Tuning a minibinder against a SnoaL-like protein

The starting design is a 92-residue minibinder that lays its second and fourth helices against a SnoaL-like domain-containing protein from Sphingomonadaceae. Nothing here was measured: every structure and outcome is a computed prediction.

Target sequence: MTVSGLTDREQIYDLKVRYGRAVDTYDTDLMRSCFTEGATWRYDPIGGEGQLMRGWDEFSIFWAQMQEPMQCTHQFTNFTFDIQGDDAAYSCLLLAQHWPRDADFAGGKVPLFTVGGRYDSRARRTKSGWRIYEHRETTLWECGEAGAIWGQSG

Starting design: DEPELLEEFEELLEEFFERHDFGGGSFFFIVMNIFALLIKFLFKDDVDDDELEELIELLIRYFKDKGARGVEEVEYSLERFLRNFKKFKERR

Predicted complex (target, then binder):
């Protein structure tokens, strides 16, 4: 069954694209629109397991902390979907580039930080469309100068 | 002022550092997961500003004692976290 001419697979893909646009433009309202009210977030580091955040209030502090000093682009590829009625699991690969928010590309070298990762997430159909309720990103590799972005005096 | 609060947090830090190699570890790991741990802990109680500052000082001391690289970068990031958490409380 389709809604607005899109399959469920296409709608979940569009949901992830909206998430990417929200993170890349630091659009807090758009980011919140991607998730259910009681969603969880977990960011697993290389070789470990990350801490779980529950609900928007917890995530919003983390979100501001991560986004304030940076700009970024997020690219998603190699999607898989397991859609069962109103519930879905999906995965995709991530290539994300980060740099300082006040970077002057015309003025010289800009420190970069790159993450290669994988999302393994769950979404559900709500009255407002598909929403993510379990958000898990695993870092598979990283390189660059994270400290130049997140470890600078304000 | 909660000696039990600080002790609980220190136990969480010990467990966290035991599971991860921080000697040459990525600052990104610190940003992503130490802040998530701190957020989780701060939502446990109605922590006042003095208690929050004590938790931050404990965390900084823990990084120094473990010989972690990037302690200054961690301190700057924690100062930003403090500001963001205070803004969150003011909006609530």

Binder helix 2 presents mostly hydrophobic side chains to target Ile61, Phe62, Met66 and Trp150. Helix 4 adds polar contacts with target Gln65 and Glu68 and meets the target's C-terminal tail. Each variant modifies the working design, meaning the best so far, and every edit is in the binder.

1. Binder Arg80 rests against target Gln65 and Pro69 and hydrogen-bonds to the Trp150 backbone. Is Arg80Phe likely to reinforce the interaction? Result: No, it likely undermines it. Phe80 lies against target Gln65 and Glu68, but its ring cannot donate that hydrogen bond, which may explain the setback. Arginine stays.

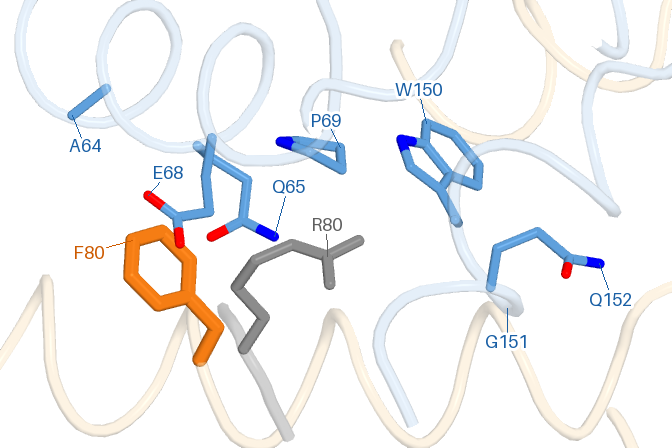
Arg80Phe near target Gln65, Glu68, Pro69 and Trp150, with the old side chain gray, the new one orange and target residues blue. Only one of the repeated predictions is pictured each time, with dashes for its possible hydrogen bonds; only those that persist from model to model count as bonds in the text.

2. Binder Gly25 has no steady partner, while Phe35 touches target Gln65. How does Gly25Asn + Phe35Tyr alter the interaction? Result: The predicted interaction is enhanced, and both edits are kept. Tyr35 hydrogen-bonds to target Gln65 and also reaches Phe62 and Met66, while Asn25 grazes target Pro45. The added hydroxyl plausibly suits the glutamine amide, though neither edit is tested alone.

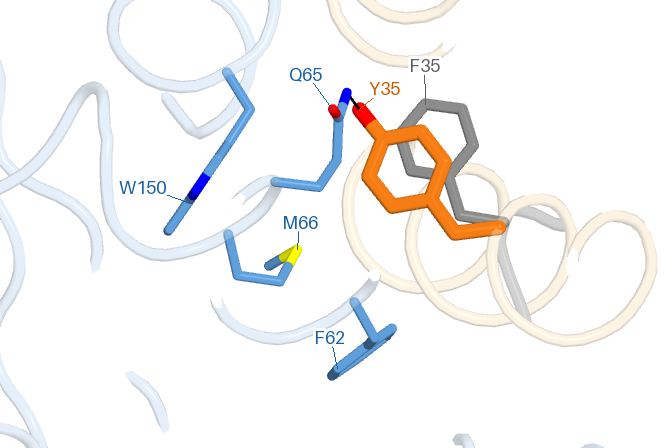
Phe35Tyr with target Phe62, Gln65, Met66 and Trp150.

3. Binder Tyr76 lies along target Gly151 to Ser153. Binder Ser77 and Phe81 make backbone hydrogen bonds to target Gln65, and Phe81 also covers target Ile61. Does Tyr76Lys + Ser77Ala + Phe81Trp weaken or strengthen the grip? Result: It weakens the modelled grip and is dropped. Lys76 keeps the tail contacts, but Ala77 loses its bond and Trp81 leaves target Ile61. Binder Tyr35 also loses its hydrogen bond, so several losses could contribute.

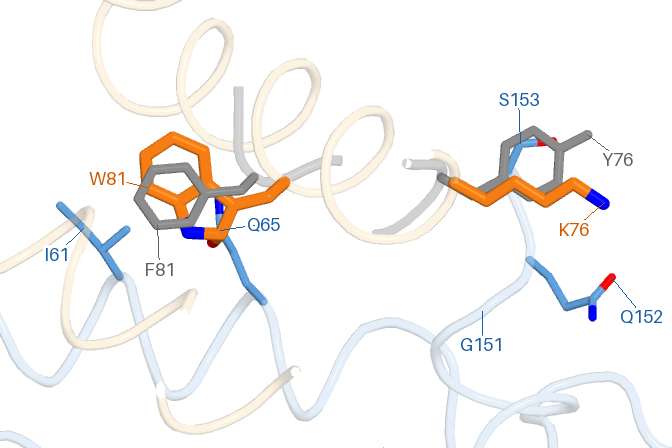
Tyr76Lys + Phe81Trp with target Ile61, Gln65 and Gly151 to Ser153.

4. Binder Phe81 therefore still spans target Ile61 and Gln65. How does Phe81Leu compare with the working design? Result: It probably underperforms, so phenylalanine remains. Leu81 holds target Gln65 but misses Ile61. Tryptophan loses the same contact, suggesting that shape matters here as well as hydrophobicity.

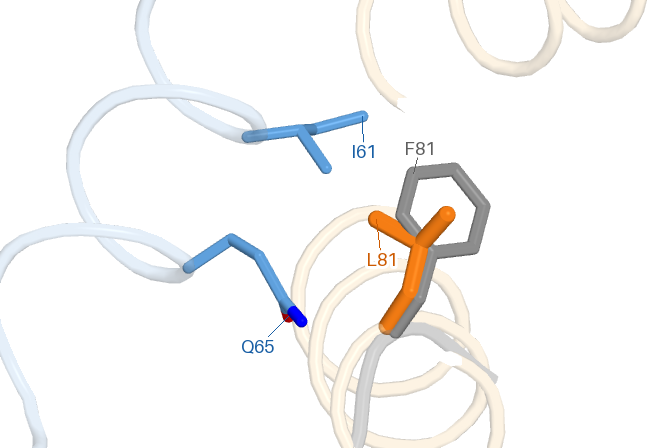
Phe81Leu beside target Ile61 and Gln65.

5. Binder Lys40 leans on target Leu52. Which way does affinity move with Lys40Val? Result: Upward, by prediction, and the edit is adopted. Val40 settles against target Gln51 and Met53, while binder Arg80 picks up target Pro69 and a bond to the Gln65 backbone. A compact nonpolar group probably suits the methionine's neighborhood better than a long, charged one.

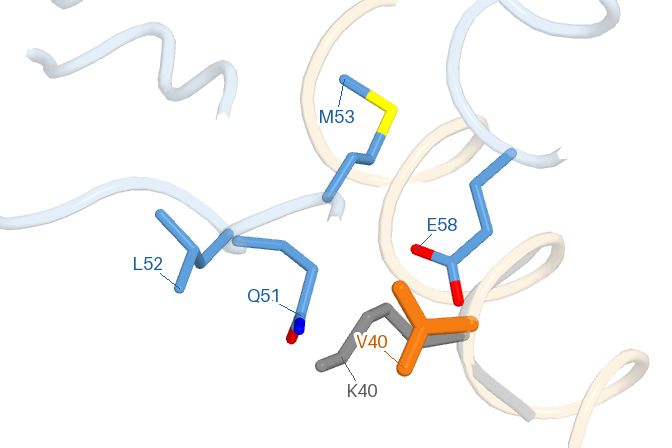
Lys40Val with target Gln51, Leu52 and Met53.

6. Binder Phe43 covers target Asp57, Glu58 and Ile61. Is Phe43Val likely to reinforce the interaction? Result: No, it is likely undermined, and Phe43 stays. Val43 reaches only target Glu58, and binder Phe88 loses target Asp57. Valine seems too short to cover this stretch of helix.

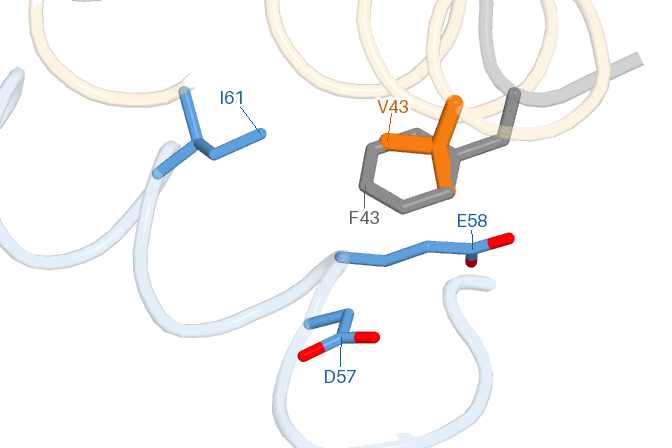
Phe43Val against target Asp57, Glu58 and Ile61.

7. Binder Ala36 sits against target Gln51 and Met53. What does Ala36Leu do to the interaction? Result: The computed interaction is diminished, so alanine is retained. Leu36 adds target Phe62, but binder Val40 loses both its partners and binder Met32 loses target Met66. The extra bulk may prop its neighbors away from the surface.

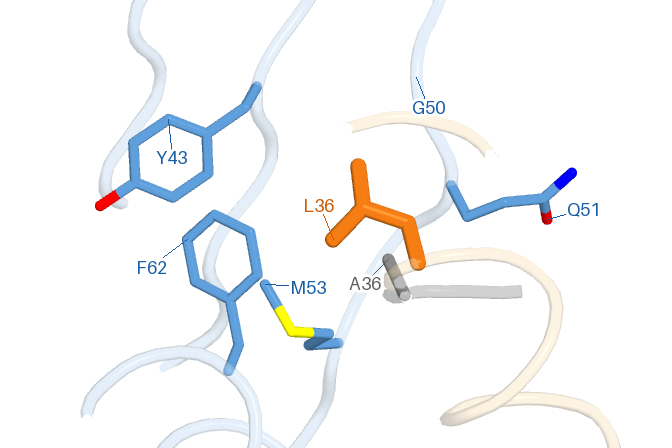
Ala36Leu among target Gln51, Met53 and Phe62.

8. Binder Ile39 nestles among target Glu58, Ile61 and Phe62. Does Ile39Met loosen or tighten the grip? Result: It greatly loosens the predicted grip and is rejected. Met39 loses target Phe62, and binder Arg80 loses its bond to the target Gln65 backbone. Branched isoleucine may fill this site better than flexible methionine, though these changes hardly explain so large a drop.

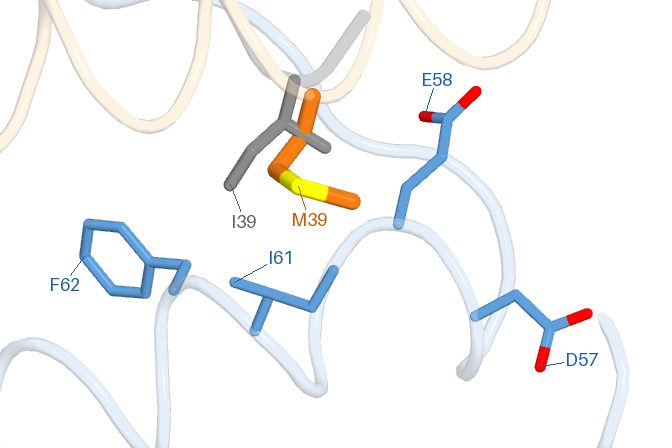
Ile39Met with target Glu58, Ile61 and Phe62.

9. Binder Met32 touches target Tyr43, Phe62 and Met66; Glu73 touches target Gly147 and Gly151; and Phe88 touches target Asp57 and Ile61. How does Met32Phe + Glu73Gln + Phe88Ala compare with the working design? Result: It probably matches it and is not adopted. Phe32 trades target Tyr43 for Trp150, Gln73 bonds to the target Gly147 backbone, and Ala88 gives up target Asp57. Gains and losses may cancel.

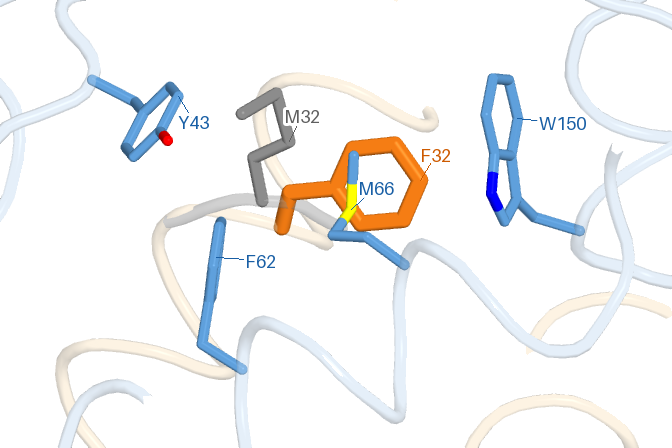
Met32Phe among target Tyr43, Phe62, Met66 and Trp150.

10. Binder Phe29 rests on target Pro45, Val31 grazes target Met66, and Phe88 meets target Asp57 and Ile61. Where does affinity go with Phe29Thr + Val31Met + Phe88Trp? Result: Predicted affinity rises, and all three edits carry forward. Thr29 keeps target Pro45 and hydrogen-bonds to Glu142, Met31 has no steady partner, and Trp88 keeps the old ring's contacts. Binder Asn25 now bonds to the target Ile46 backbone. These polar links may help, but no single edit can be credited.

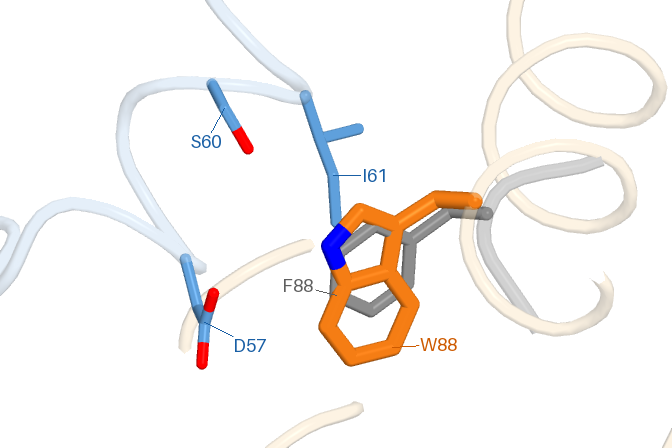
Phe88Trp beside target Asp57, Ser60 and Ile61.

11. Binder Phe27 lies on target Ala146, Gly147, Trp150 and Gly151; Tyr35 engages target Gln65 and Met66; and Leu37 brushes target Gln51. Is Phe27His + Tyr35Asp + Leu37Val likely to reinforce the interaction? Result: No, it likely undermines it severely and is discarded. No reliable bound arrangement emerges, so new contacts cannot be read. Replacing two interface rings with more polar groups is a plausible cause.

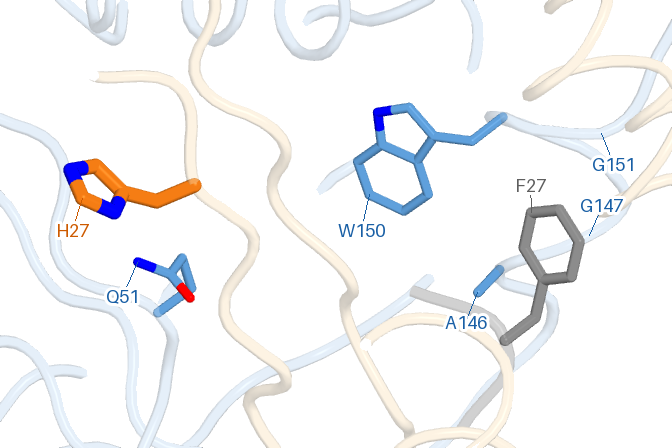
Phe27His laid onto the working design's pose, near target Ala146, Gly147, Trp150 and Gly151.

12. Binder Gly24 skims target Ile46 and Glu142, while Asn33 hydrogen-bonds to the backbone of target Tyr43 and Gln51. How does Gly24Phe + Asn33Arg alter the interaction? Result: The modelled interaction is essentially unaltered, and the working design stands. Phe24 finds no lasting partner, and Arg33 bonds instead to the backbone of target Ile46 and Gly47. Binder His20 loses target Gly48 and Glu49, so the variant appears to exchange one hold on this loop for another.

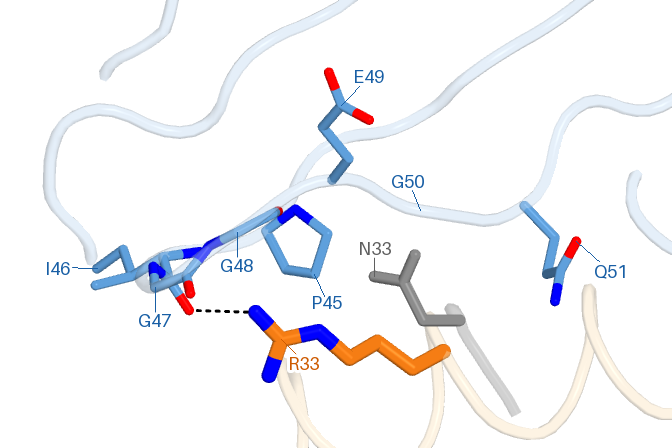
Asn33Arg along the target loop from Pro45 to Gln51.

13. Binder Phe16 makes no steady target contact, while Asn84 hydrogen-bonds to target Gln65 and Glu68. Does Phe16Arg + Asn84Lys weaken or strengthen the grip? Result: It is predicted to weaken it sharply, and neither edit is kept. Arg16 bonds to target Gln51 and Lys84 forms a salt bridge with target Glu68, yet binder Glu73 and Tyr76 lose contacts near the target's tail. Removing Phe16 might disturb the binder's own packing, but the cause is not isolated.

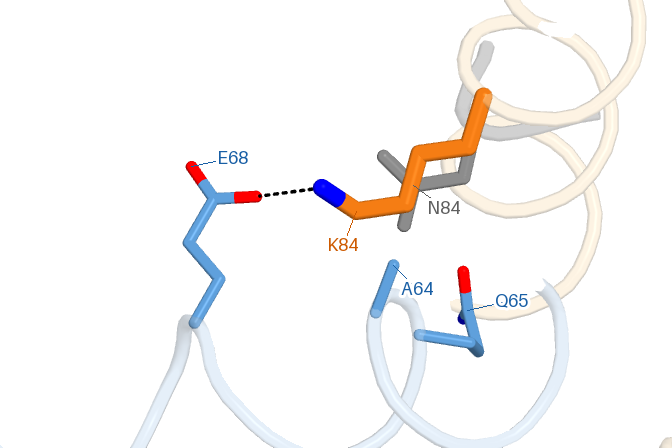
Asn84Lys with target Ala64, Gln65 and Glu68.

14. Binder His20 touches target Gly48 and bonds to the Glu49 backbone, while Ala36 meets target Gln51 and Met53. How does His20Asp + Ala36Asn fare against the working design? Result: It probably underperforms and is set aside. Asp20 disengages, perhaps repelled by target Glu49. Asn36 bonds to the target Gln51 backbone, but both it and binder Val40 lose target Met53, possibly a poor trade.

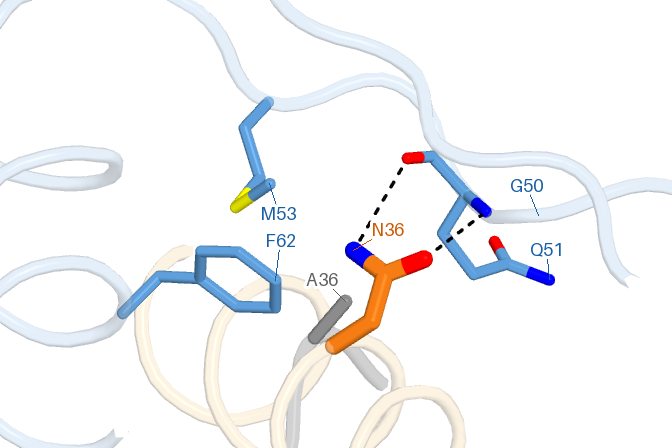
Ala36Asn near target Gly50, Gln51, Met53 and Phe62.

15. Binder Met32 still contacts target Tyr43, Phe62 and Met66, and Ala36 contacts target Gln51 and Met53. Which way does affinity move with Met32Lys + Ala36Val? Result: It is expected to stay about level, so the working design is unchanged. Lys32 keeps methionine's partners, presumably through its hydrocarbon stem. Val36 adds target Phe62 and, unlike leucine, leaves the contacts of binder Val40 intact.

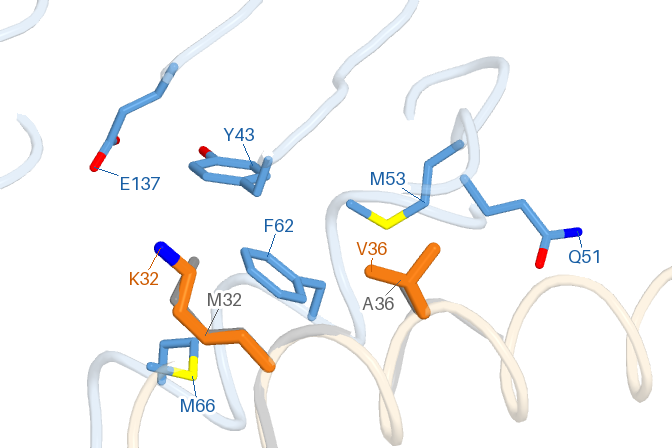
Met32Lys + Ala36Val with target Tyr43, Gln51, Met53, Phe62 and Met66.

16. Binder Arg80 bonds to the backbone of target Gln65 and Trp150, and Phe81 covers target Ile61 and Gln65. Is Arg80Gly + Phe81Ser likely to reinforce the interaction? Result: No, it likely undermines it greatly and is dropped. Gly80 loses touch with the target, Ser81 offers only a hydrogen bond to target Gln65, and binder Phe27 loses much of its packing. Stripping both large side chains probably removes support, and glycine may also loosen the helix.

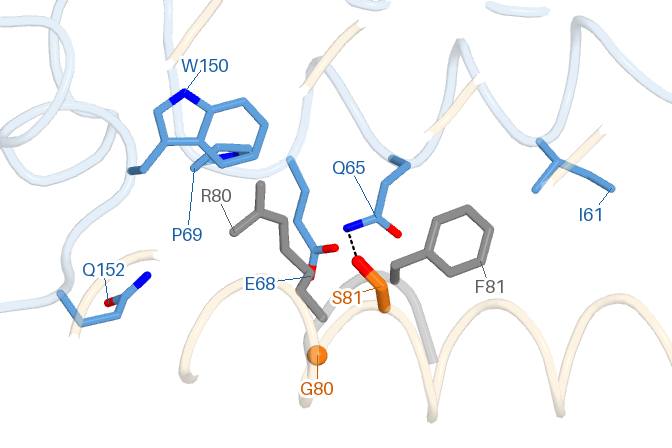
Arg80Gly + Phe81Ser with target Ile61, Gln65, Pro69 and Trp150.

The best design overall is variant 10, carrying Gly25Asn + Phe29Thr + Val31Met + Phe35Tyr + Lys40Val + Phe88Trp. It is predicted to bind far better than the start, with a confidently modelled interface.

Final design: DEPELLEEFEELLEEFFERHDFGGNSFFTIMMNIYALLIVFLFKDDVDDDELEELIELLIRYFKDKGARGVEEVEYSLERFLRNFKKWKERR

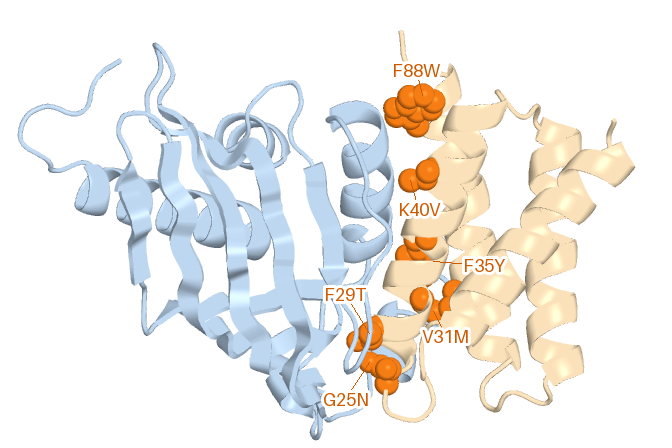
The final complex, with the target pale blue, the binder pale orange and side chains that differ from the start as orange spheres.

What, then, does this target want? The predictions favor a closely fitted hydrophobic face. Binder Ile39, Phe43 and Phe81 gather around target Ile61, and even hydrophobic replacements fare worse at each. Binder Phe27 and Phe28 supply rings near target Trp150, though neither is tested alone. Beside target Met53, the preference is for compact nonpolar groups: valine at binder position 40, and alanine or perhaps valine at 36.

Around that face, the predictions favor hydrogen bonding from binder Arg80 to the target backbone. Binder Tyr35 and Thr29, each introduced alongside other edits, offer hydroxyls to target Gln65 and Glu142 respectively. Binder positions 32, 33 and 88 appear more tolerant, at least in the combinations tried. The predictions argue against shrinking the rings at 43 and 81, crowding position 36, or buying a new polar contact at the cost of neighboring packing.